A binder for this site must complement a chemically mixed surface, in which helices carry aliphatic and aromatic side chains among charged ones, and a nearby loop is rich in glycine and proline. The target is an antitoxin Xre/MbcA/ParS-like toxin-binding domain-containing protein from the unclassified Parcubacteria group, possibly represented here by a single domain. The binder is a nanobody of 125 residues, numbered sequentially along its chain.

Target sequence: MCEIEGGPPRSPEQVEFLTRITNCLSGTYNSKGILEWFFRAREELKGKSPADILFANSDWKPENPEPQLILQLAQSLCGPGDST

Starting nanobody: QVQLVESGGGVVQPGRSLRLSCAASGSDFEIFEMGWYRQAPGKQRELVASIRSLGGRTNYADSVKGRFTISRDNSKNTMYLQMNSLKPEDTAVYYCYALVLPSEAISPGKVYQYWGQGTQVTVSS

Modelled complex:
């Protein structure tokens, strides 16, 4: 079996990871707000948005540093948090 | 749920153009990204192009760069693939896909990936 560019746009692992992020956000934002959250530039990502890393880009894995930082940002909103 | 409907396929001579459309419809949802895959006879599906729902960032397979342009109409949840300078090796069934966040409360925050039925593009002399 070859690793091919033509595989599914998102692996099951990627979809589940995105769901972890969006599930955290759903306690604070509706679906439109969640979309906008992904496209907001972040200092923590050196001026990039989560979408710059996660969308129209199939090469990332959940365990990579930037996806983990994005999850961390979302987790600050899952409940009474003290981070930004 | 979300349905994706492709249109615009057909039979054309080499060097000609086609424009594919993919419309997403259904219950309330937000789209993160959309794109096109293609599958030629006897081949595995391959990514052709993708586009984010906001900001217009795109990704193209090397084999189509400079010839194909993906674009999106945010107001209509519709994307387009302009295919110029078509070659016989572009012959395939073209599938659209979308990565979607439904607004439904039943599965809050769950992300889904949908595929269309496909549209045939044939480039032959």
């Amino acid at each position: 079996m070859c690793e091919i560019e033509g595989g599914p746009p998102r692996s099951p692992e990627q979809v589940e990871f995105l769901t972890r992020i969006t599930n955290c956000l759903s306690g604070t934002y509706n679906s439109k707000g969640i979309l906008e959250w992904f496209f907001r530039a972040r200092e923590e990502l050196k001026g990039k948005s989560p979408a710059d890393i996660l969308f129209a880009n199939s090469d990332w894995k959940p365990e990579n540093p930037e996806p983990q930082l994005i999850l961390q940002l979302a987790q600050s909103l899952c409940g009474p948090g003290d981070s930004t | 749920q979300v349905q994706l409907v492709e249109s615009g396929g057909g039979v054309v001579q080499p060097g000609r153009s086609l424009r594919l459309s993919c419309a997403a419809s259904g219950s309330d949802f937000e789209i993160f990204e959309m794109g096109w895959y293609r599958q030629a006879p006897g081949k595995q599906r391959e990514l052709v192009a993708s586009i984010r729902s906001l900001g217009g960032r795109t990704n193209y397979a090397d084999s189509v760069k400079g010839r194909f342009t993906i674009s999106r109409d945010n107001s209509k949840n519709t994307m387009y693939l302009q295919m110029n300078s078509l070659k016989p090796e572009d012959t395939a069934v073209y599938y659209c896909y979308a990565l979607v966040l439904p607004s439904e409360a039943i599965s809050p925050g769950k992300v889904y990936q949908y595929w269309g039925q496909g549209t045939q593009v044939t480039v032959s002399s």

All structures and binding effects described here are computed, not measured, and may be mistaken. Each trial modifies the reference, the best design up to that point, and its substitutions are carried forward only if they improve on it.

## Trial 1: R52Y

The R52Y variant is predicted to bind the target less well than the reference, here the starting design. In CDR2, Arg52 packs against target Phe39, Ala51, Phe55 and Ala56 and forms a salt bridge with target Asp52. Tyrosine preserves the packing and takes over a hydrogen bond from binder Glu33 to the target's Ala56 backbone. It cannot form the salt bridge, which probably explains the decline.

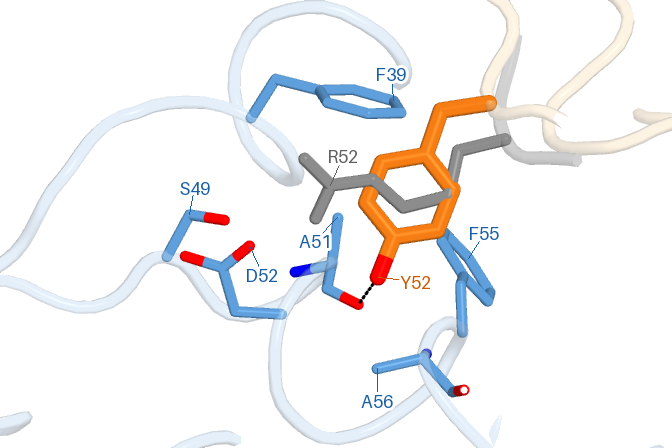
R52Y with target Phe39, Ala51, Asp52, Phe55 and Ala56; in all close-ups the old side chain is gray, the new one orange and target residues blue. Only one of the repeated predictions is pictured each time, with dashes for its possible hydrogen bonds; the text follows the consensus of the predictions, so the two can differ.

## Trial 2: L101G

With L101G in place, predicted binding is far weaker than for the reference. Leu101, in CDR3, rests against target Ser31 and Ile34, whereas the variant yields no reliable model of the complex. Glycine removes the side chain and loosens the backbone, and either effect could unseat the loop.

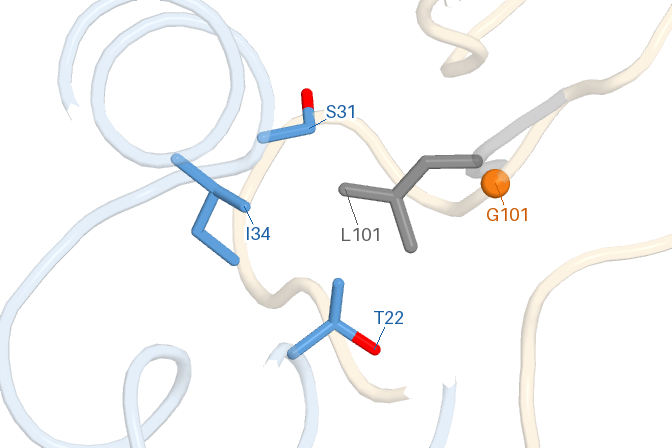
L101G, laid onto the earlier design's pose, with target Thr22, Ser31 and Ile34.

## Trial 3: E33L

Consider E33L, which raises the computed affinity relative to the reference. Glu33, in CDR1, forms a salt bridge with target Arg10 and a hydrogen bond to the target's Ala56 backbone; leucine only grazes target Arg10 and Phe55. Binder Tyr97 leaves target Pro9, but framework Leu47 now packs on target Gly6 and pairs its backbone with target Gly7, and binder Leu54 reaches target Glu36. Desolvating a carboxylate beside an aromatic ring may cost more than the salt bridge repays. This variant becomes the reference.

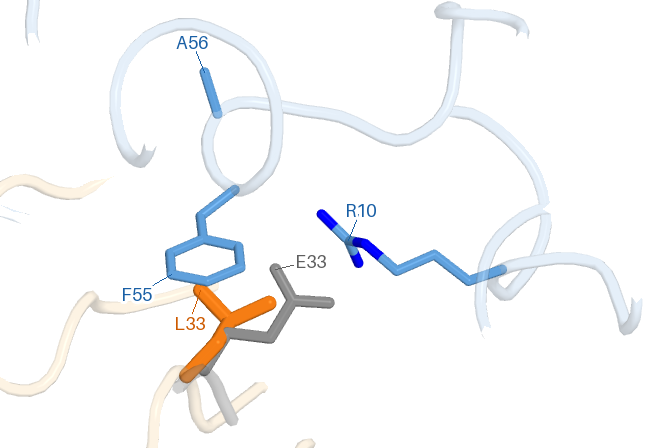
E33L with target Arg10, Phe55 and Ala56.

## Trial 4: S53Q and L54Y

The S53Q and L54Y variant is modelled as a poorer binder than the reference. In CDR2, Gln53 packs on target Leu35, which serine only brushes, and Tyr54 retains the leucine's contacts with target Leu35, Glu36 and Phe39. However, binder Phe32 loses target Thr22, and binder Leu47 leaves the target's glycines. The added bulk may tilt the nanobody, although neither substitution is tested alone.

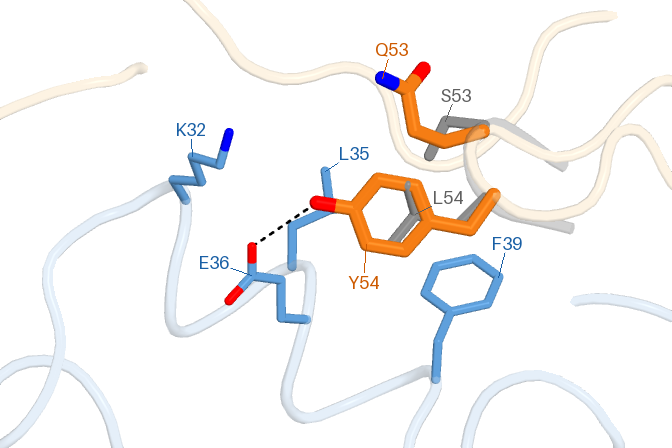
S53Q and L54Y with target Lys32, Leu35, Glu36 and Phe39.

## Trial 5: R52Y and Y97R

With R52Y and Y97R in place, binding is expected to be much weaker than for the reference. No dependable pose emerges. The variant gives up the salt bridge to target Asp52, and replaces a CDR3 tyrosine that skims target Arg10 with a like charge. Repulsion may therefore compound the loss already seen with R52Y.

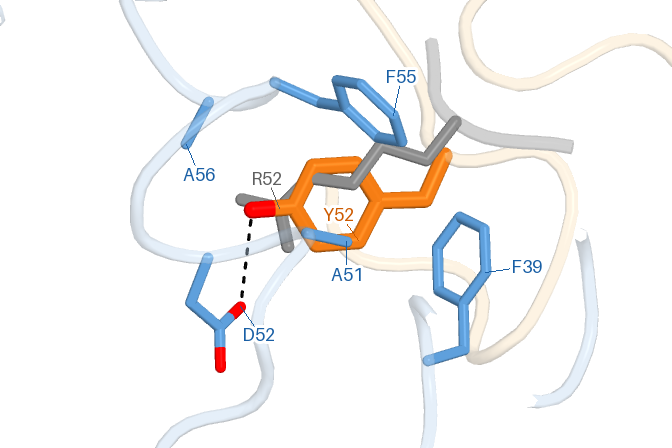
R52Y with target Phe39, Ala51, Asp52, Phe55 and Ala56.

## Trial 6: R52Y and V111P

R52Y with V111P lowers the predicted affinity relative to the reference. Tyr52 hydrogen-bonds to target Asp52, where arginine makes a salt bridge. In CDR3, Val111 packs on target Val15, Leu18 and Thr22, and its backbone hydrogen-bonds to target Thr19. Proline, which has no amide hydrogen, lacks that bond and touches only target Leu18 and Thr19. Either substitution could contribute to the decline.

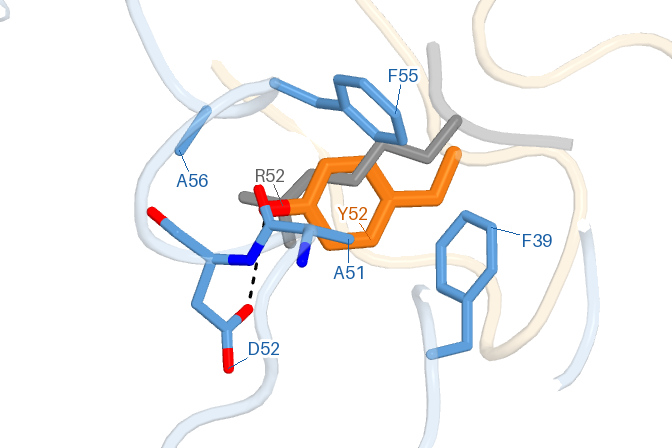
R52Y with target Phe39, Ala51, Asp52, Phe55 and Ala56.

## Trial 7: G55S and R57S

The G55S and R57S variant is predicted to be a better binder than the reference. In CDR2, Ser55 packs on target Phe39, where glycine makes no lasting contact. Ser57 relinquishes the arginine's salt bridge to target Asp52, but binder Arg52 retains its own, and binder Leu33 settles against target Phe55. Closer packing may outweigh a redundant ion pair, although the two effects cannot be separated. Both substitutions join E33L in the new reference.

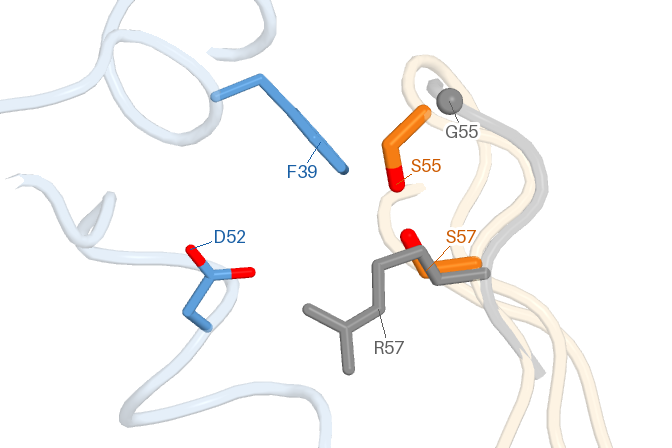
G55S and R57S with target Phe39 and Asp52.

## Trial 8: Q113E

With Q113E in place, computed binding is far weaker than for the reference. Gln113, in CDR3, hydrogen-bonds to the backbone of target Arg10 and packs on target Val15. Glutamate instead forms a salt bridge with that arginine and meets target Ile4 and Phe55. The pose shifts, separating framework Arg45 and Leu47 from the target loop. The neutral amide, which can donate a hydrogen bond, appears to hold the better alignment.

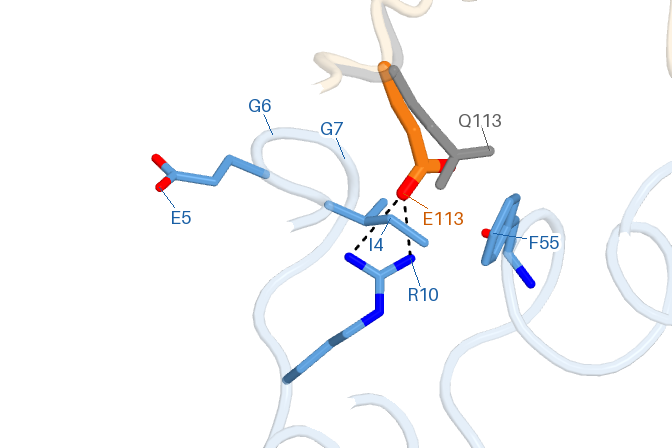
Q113E with target Ile4, Glu5, Gly6, Gly7, Arg10 and Phe55, the old binder laid onto the new pose.

## Trial 9: G109D

Consider G109D, which sharply lowers the predicted affinity relative to the reference. The backbone of Gly109, in CDR3, hydrogen-bonds to target Thr22. The variant adopts another pose, in which the Asp109 backbone pairs with that of target Glu3. The original approach to the helix may require glycine's small size or conformational freedom.

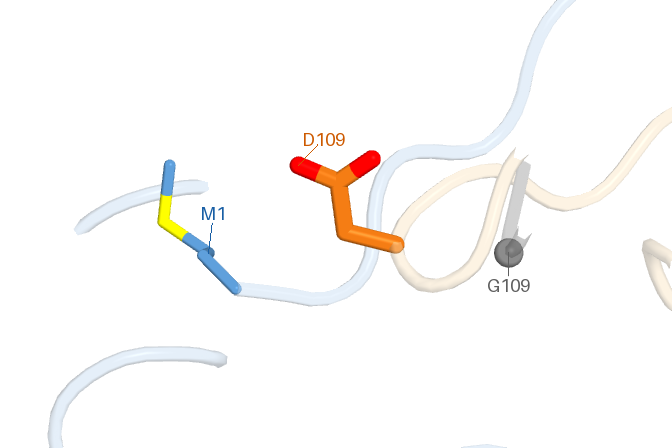
G109D with target Met1, the old binder laid onto the new pose.

## Trial 10: Y97S

The Y97S variant is expected to bind much less well than the reference. Tyr97 scarcely meets target Arg10, and serine makes no persistent contact, so direct interactions do not explain the decline. Elsewhere, binder Phe32, Arg45 and Leu47 lose their packing on target Thr22, Pro9 and Gly6, respectively. The ring may support the nanobody's own binding face.

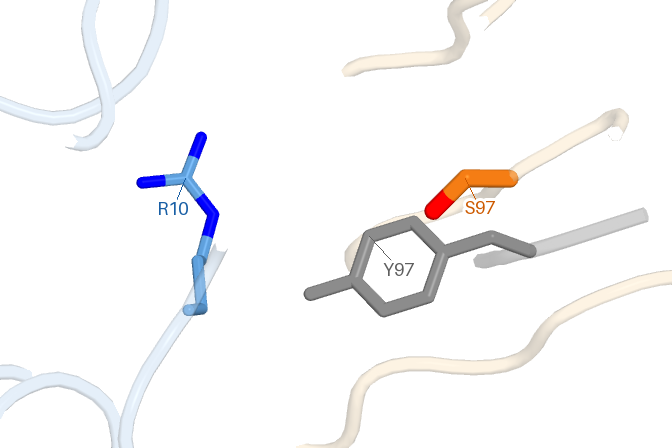
Y97S with target Arg10.

## Trial 11: F32D and L33F

With F32D and L33F in place, predicted binding falls far below that of the reference. In CDR1, Phe32 lies among target Thr22, Leu35, Phe38 and Phe55, and Leu33 also touches target Phe55. The variant has no credible pose. A carboxylate is poorly suited to this largely nonpolar cluster, although crowding by the new ring at position 33 could also contribute.

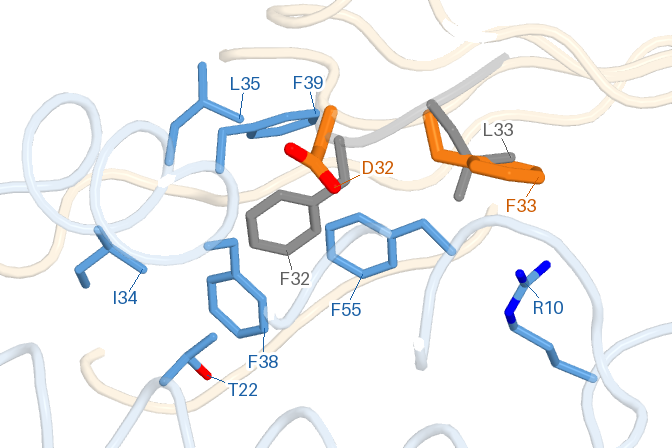
F32D and L33F, laid onto the earlier design's pose, with target Arg10, Thr22, Ile34, Leu35, Phe38, Phe39 and Phe55.

## Trial 12: L54I and L99Y

L54I with L99Y greatly lowers the modelled affinity relative to the reference. The nanobody docks differently, and Ile54 keeps none of the leucine's contacts with target Leu35, Glu36 and Phe39. In CDR3, Leu99 packs on target Leu18 and Phe55, whereas tyrosine meets target Phe39 and Phe55. Altered branching at one position or added bulk at the other may spoil the fit.

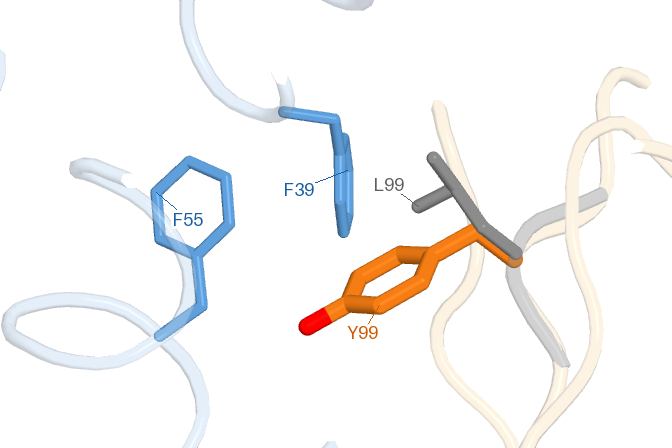
L99Y with target Phe39 and Phe55, the old binder laid onto the new pose.

## Trial 13: L33V and S55R

The L33V and S55R variant is computed to be a weaker binder than the reference. Val33 still packs on target Phe55 and Arg55 on target Phe39, while binder Ser53 and Leu99 gain contact with target Leu35 and Arg10, respectively. The contacts thus offer no explanation, and neither substitution can be singled out.

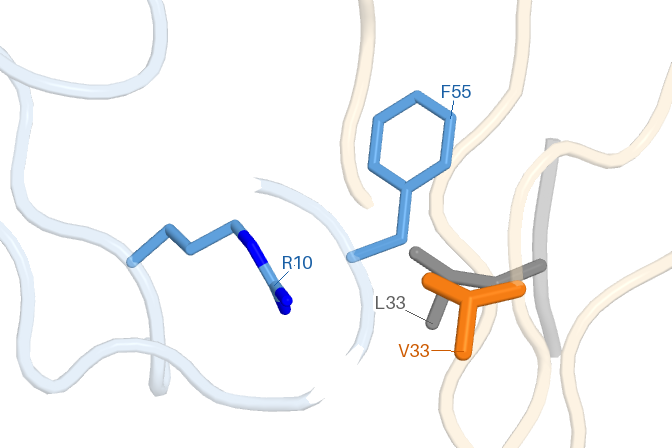
L33V with target Arg10 and Phe55.

## Trial 14: L99F and K110R

With L99F and K110R in place, predicted binding is much weaker than for the reference. In a different pose, Phe99 loses target Leu18 and lies against target Leu35, Phe39 and Phe55. Its CDR3 neighbor Arg110 forms salt bridges with target Glu3 and Glu5, whereas lysine packs on target Thr19. Both variants with a ring at position 99 change pose, suggesting limited room, but each carries another substitution.

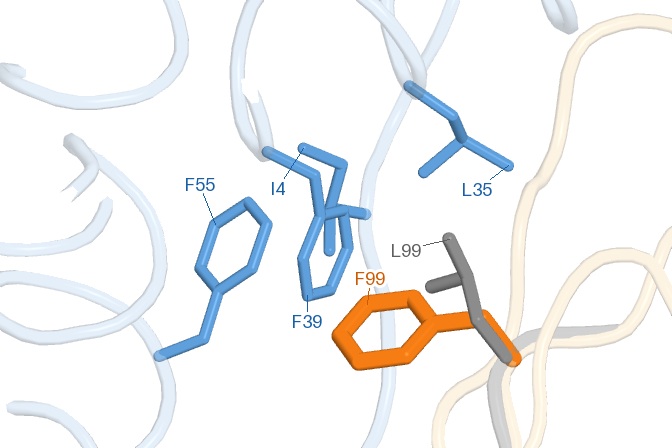
L99F with target Ile4, Leu35, Phe39 and Phe55, the old binder laid onto the new pose.

## Trial 15: L101Y

Consider L101Y, which lowers the expected affinity far below that of the reference. Leu101 here fits among target Thr22, Ser31 and Ile34, but tyrosine meets only target Lys32 in a rearranged complex. Together with the glycine result, this suggests a site that needs filling yet cannot accept a large ring.

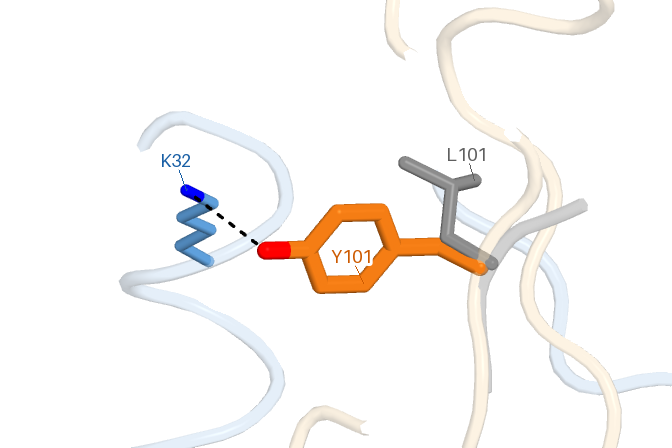
L101Y with target Lys32, the old binder laid onto the new pose.

## Trial 16: E30I and L99M

The E30I and L99M variant is predicted to be a far poorer binder than the reference. In CDR1, Ile30 keeps the glutamate's contacts with target Ser31 and Leu35 but loses target Lys32. Met99 touches the same residues as leucine, while framework Arg45 and Leu47 leave the target loop. Losing an acid near the lysine may matter, although these modest changes explain the large decline only in part.

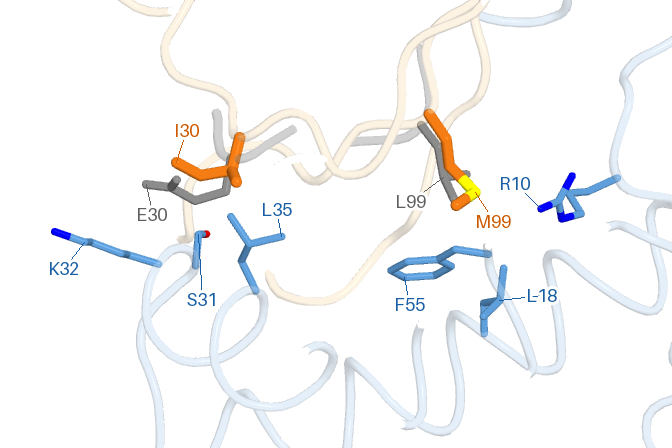
E30I and L99M with target Arg10, Leu18, Ser31, Lys32, Leu35 and Phe55.

## Trial 17: R52E

With R52E in place, modelled binding is weaker than for the reference. Glutamate still packs on target Phe39 and Phe55, but loses target Ala56 and replaces the salt bridge to target Asp52 with a close approach of like charges. As with tyrosine, the result points to a preference for positive charge here.

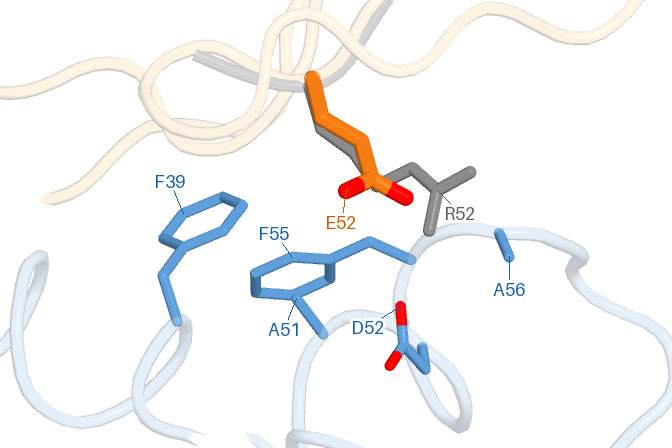
R52E with target Phe39, Ala51, Asp52, Phe55 and Ala56.

## Trial 18: S50R and L101I

S50R with L101I strongly lowers the predicted affinity relative to the reference. In CDR2, Ser50 hardly reaches target Ala56, whereas arginine engages target Phe39 and forms a salt bridge with target Asp52. These contacts belong to another pose, however, in which Ile101 trades the leucine's site for target Lys32. Either the long arginine or isoleucine's different branching could displace the nanobody.

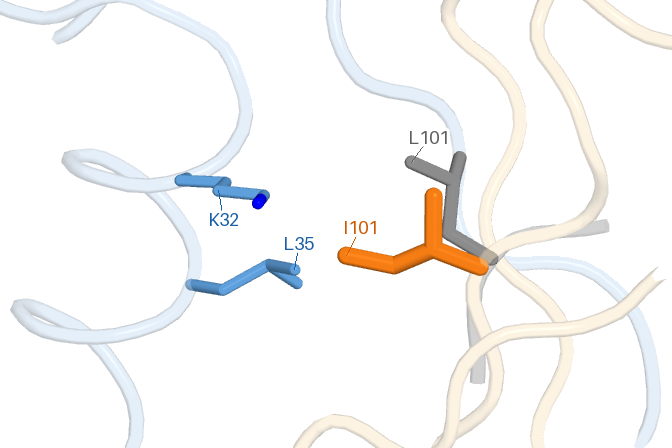
L101I with target Lys32 and Leu35, the old binder laid onto the new pose.

## Trial 19: S55D

The S55D variant is predicted to bind about as well as the reference, which is retained. Aspartate packs on target Phe39 as serine does, but lies near the like charge of target Asp52. Binder Arg52 moves from target Ala56 to Ala51, and binder Asn59 also loses that Ala56 contact. These small gains and losses appear to cancel.

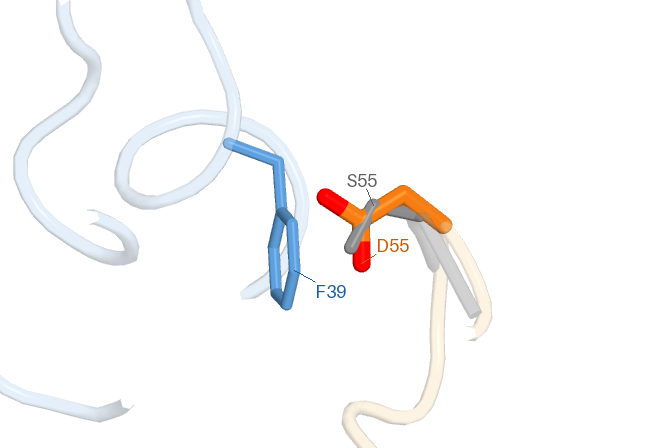
S55D with target Phe39.

## What the predictions favor

The best design overall is that of trial 7, carrying E33L, G55S and R57S. It has a confidently modelled interface and is predicted to bind far better than the starting nanobody.

Final sequence: QVQLVESGGGVVQPGRSLRLSCAASGSDFEIFLMGWYRQAPGKQRELVASIRSLSGSTNYADSVKGRFTISRDNSKNTMYLQMNSLKPEDTAVYYCYALVLPSEAISPGKVYQYWGQGTQVTVSS

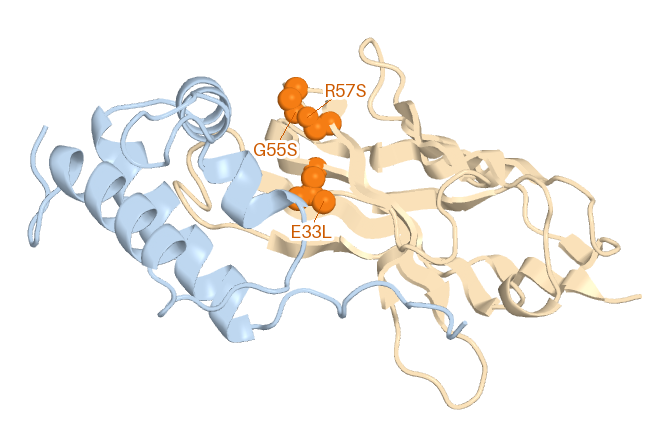
The final complex, with the target pale blue, the binder pale orange and side chains that differ from the start as orange spheres.

The predictions favor closely fitted nonpolar side chains against the target's helices. On the binder, these are Phe32 in the cluster around target Leu35, Phe38 and Phe55, leucines at 33, 54, 99 and 101, and Val111 against target Val15, Leu18 and Thr22. Among them, only positions 33 and 101 are tested in isolation.

The preferred polar contacts are specific: binder Arg52 pairs with target Asp52, neutral Gln113 meets the target's Arg10 backbone, and the backbones of Gly109 and Val111 bond to target Thr22 and Thr19. Binder Tyr97 is worth keeping despite its slight contact, as is the approach of framework Leu47 to the target's glycine loop. Serines suit binder positions 55 and 57, and 55 tolerates aspartate.

The predictions disfavor removing the binder's positive charge at 52, introducing acids at 109 or 113 and probably 32, and shrinking or enlarging Leu101. Rings at 99 also appear unpromising. Salt bridges should not be pursued for their own sake, since both improvements give one up, and the variants that gain one do so in displaced poses with much weaker predicted binding.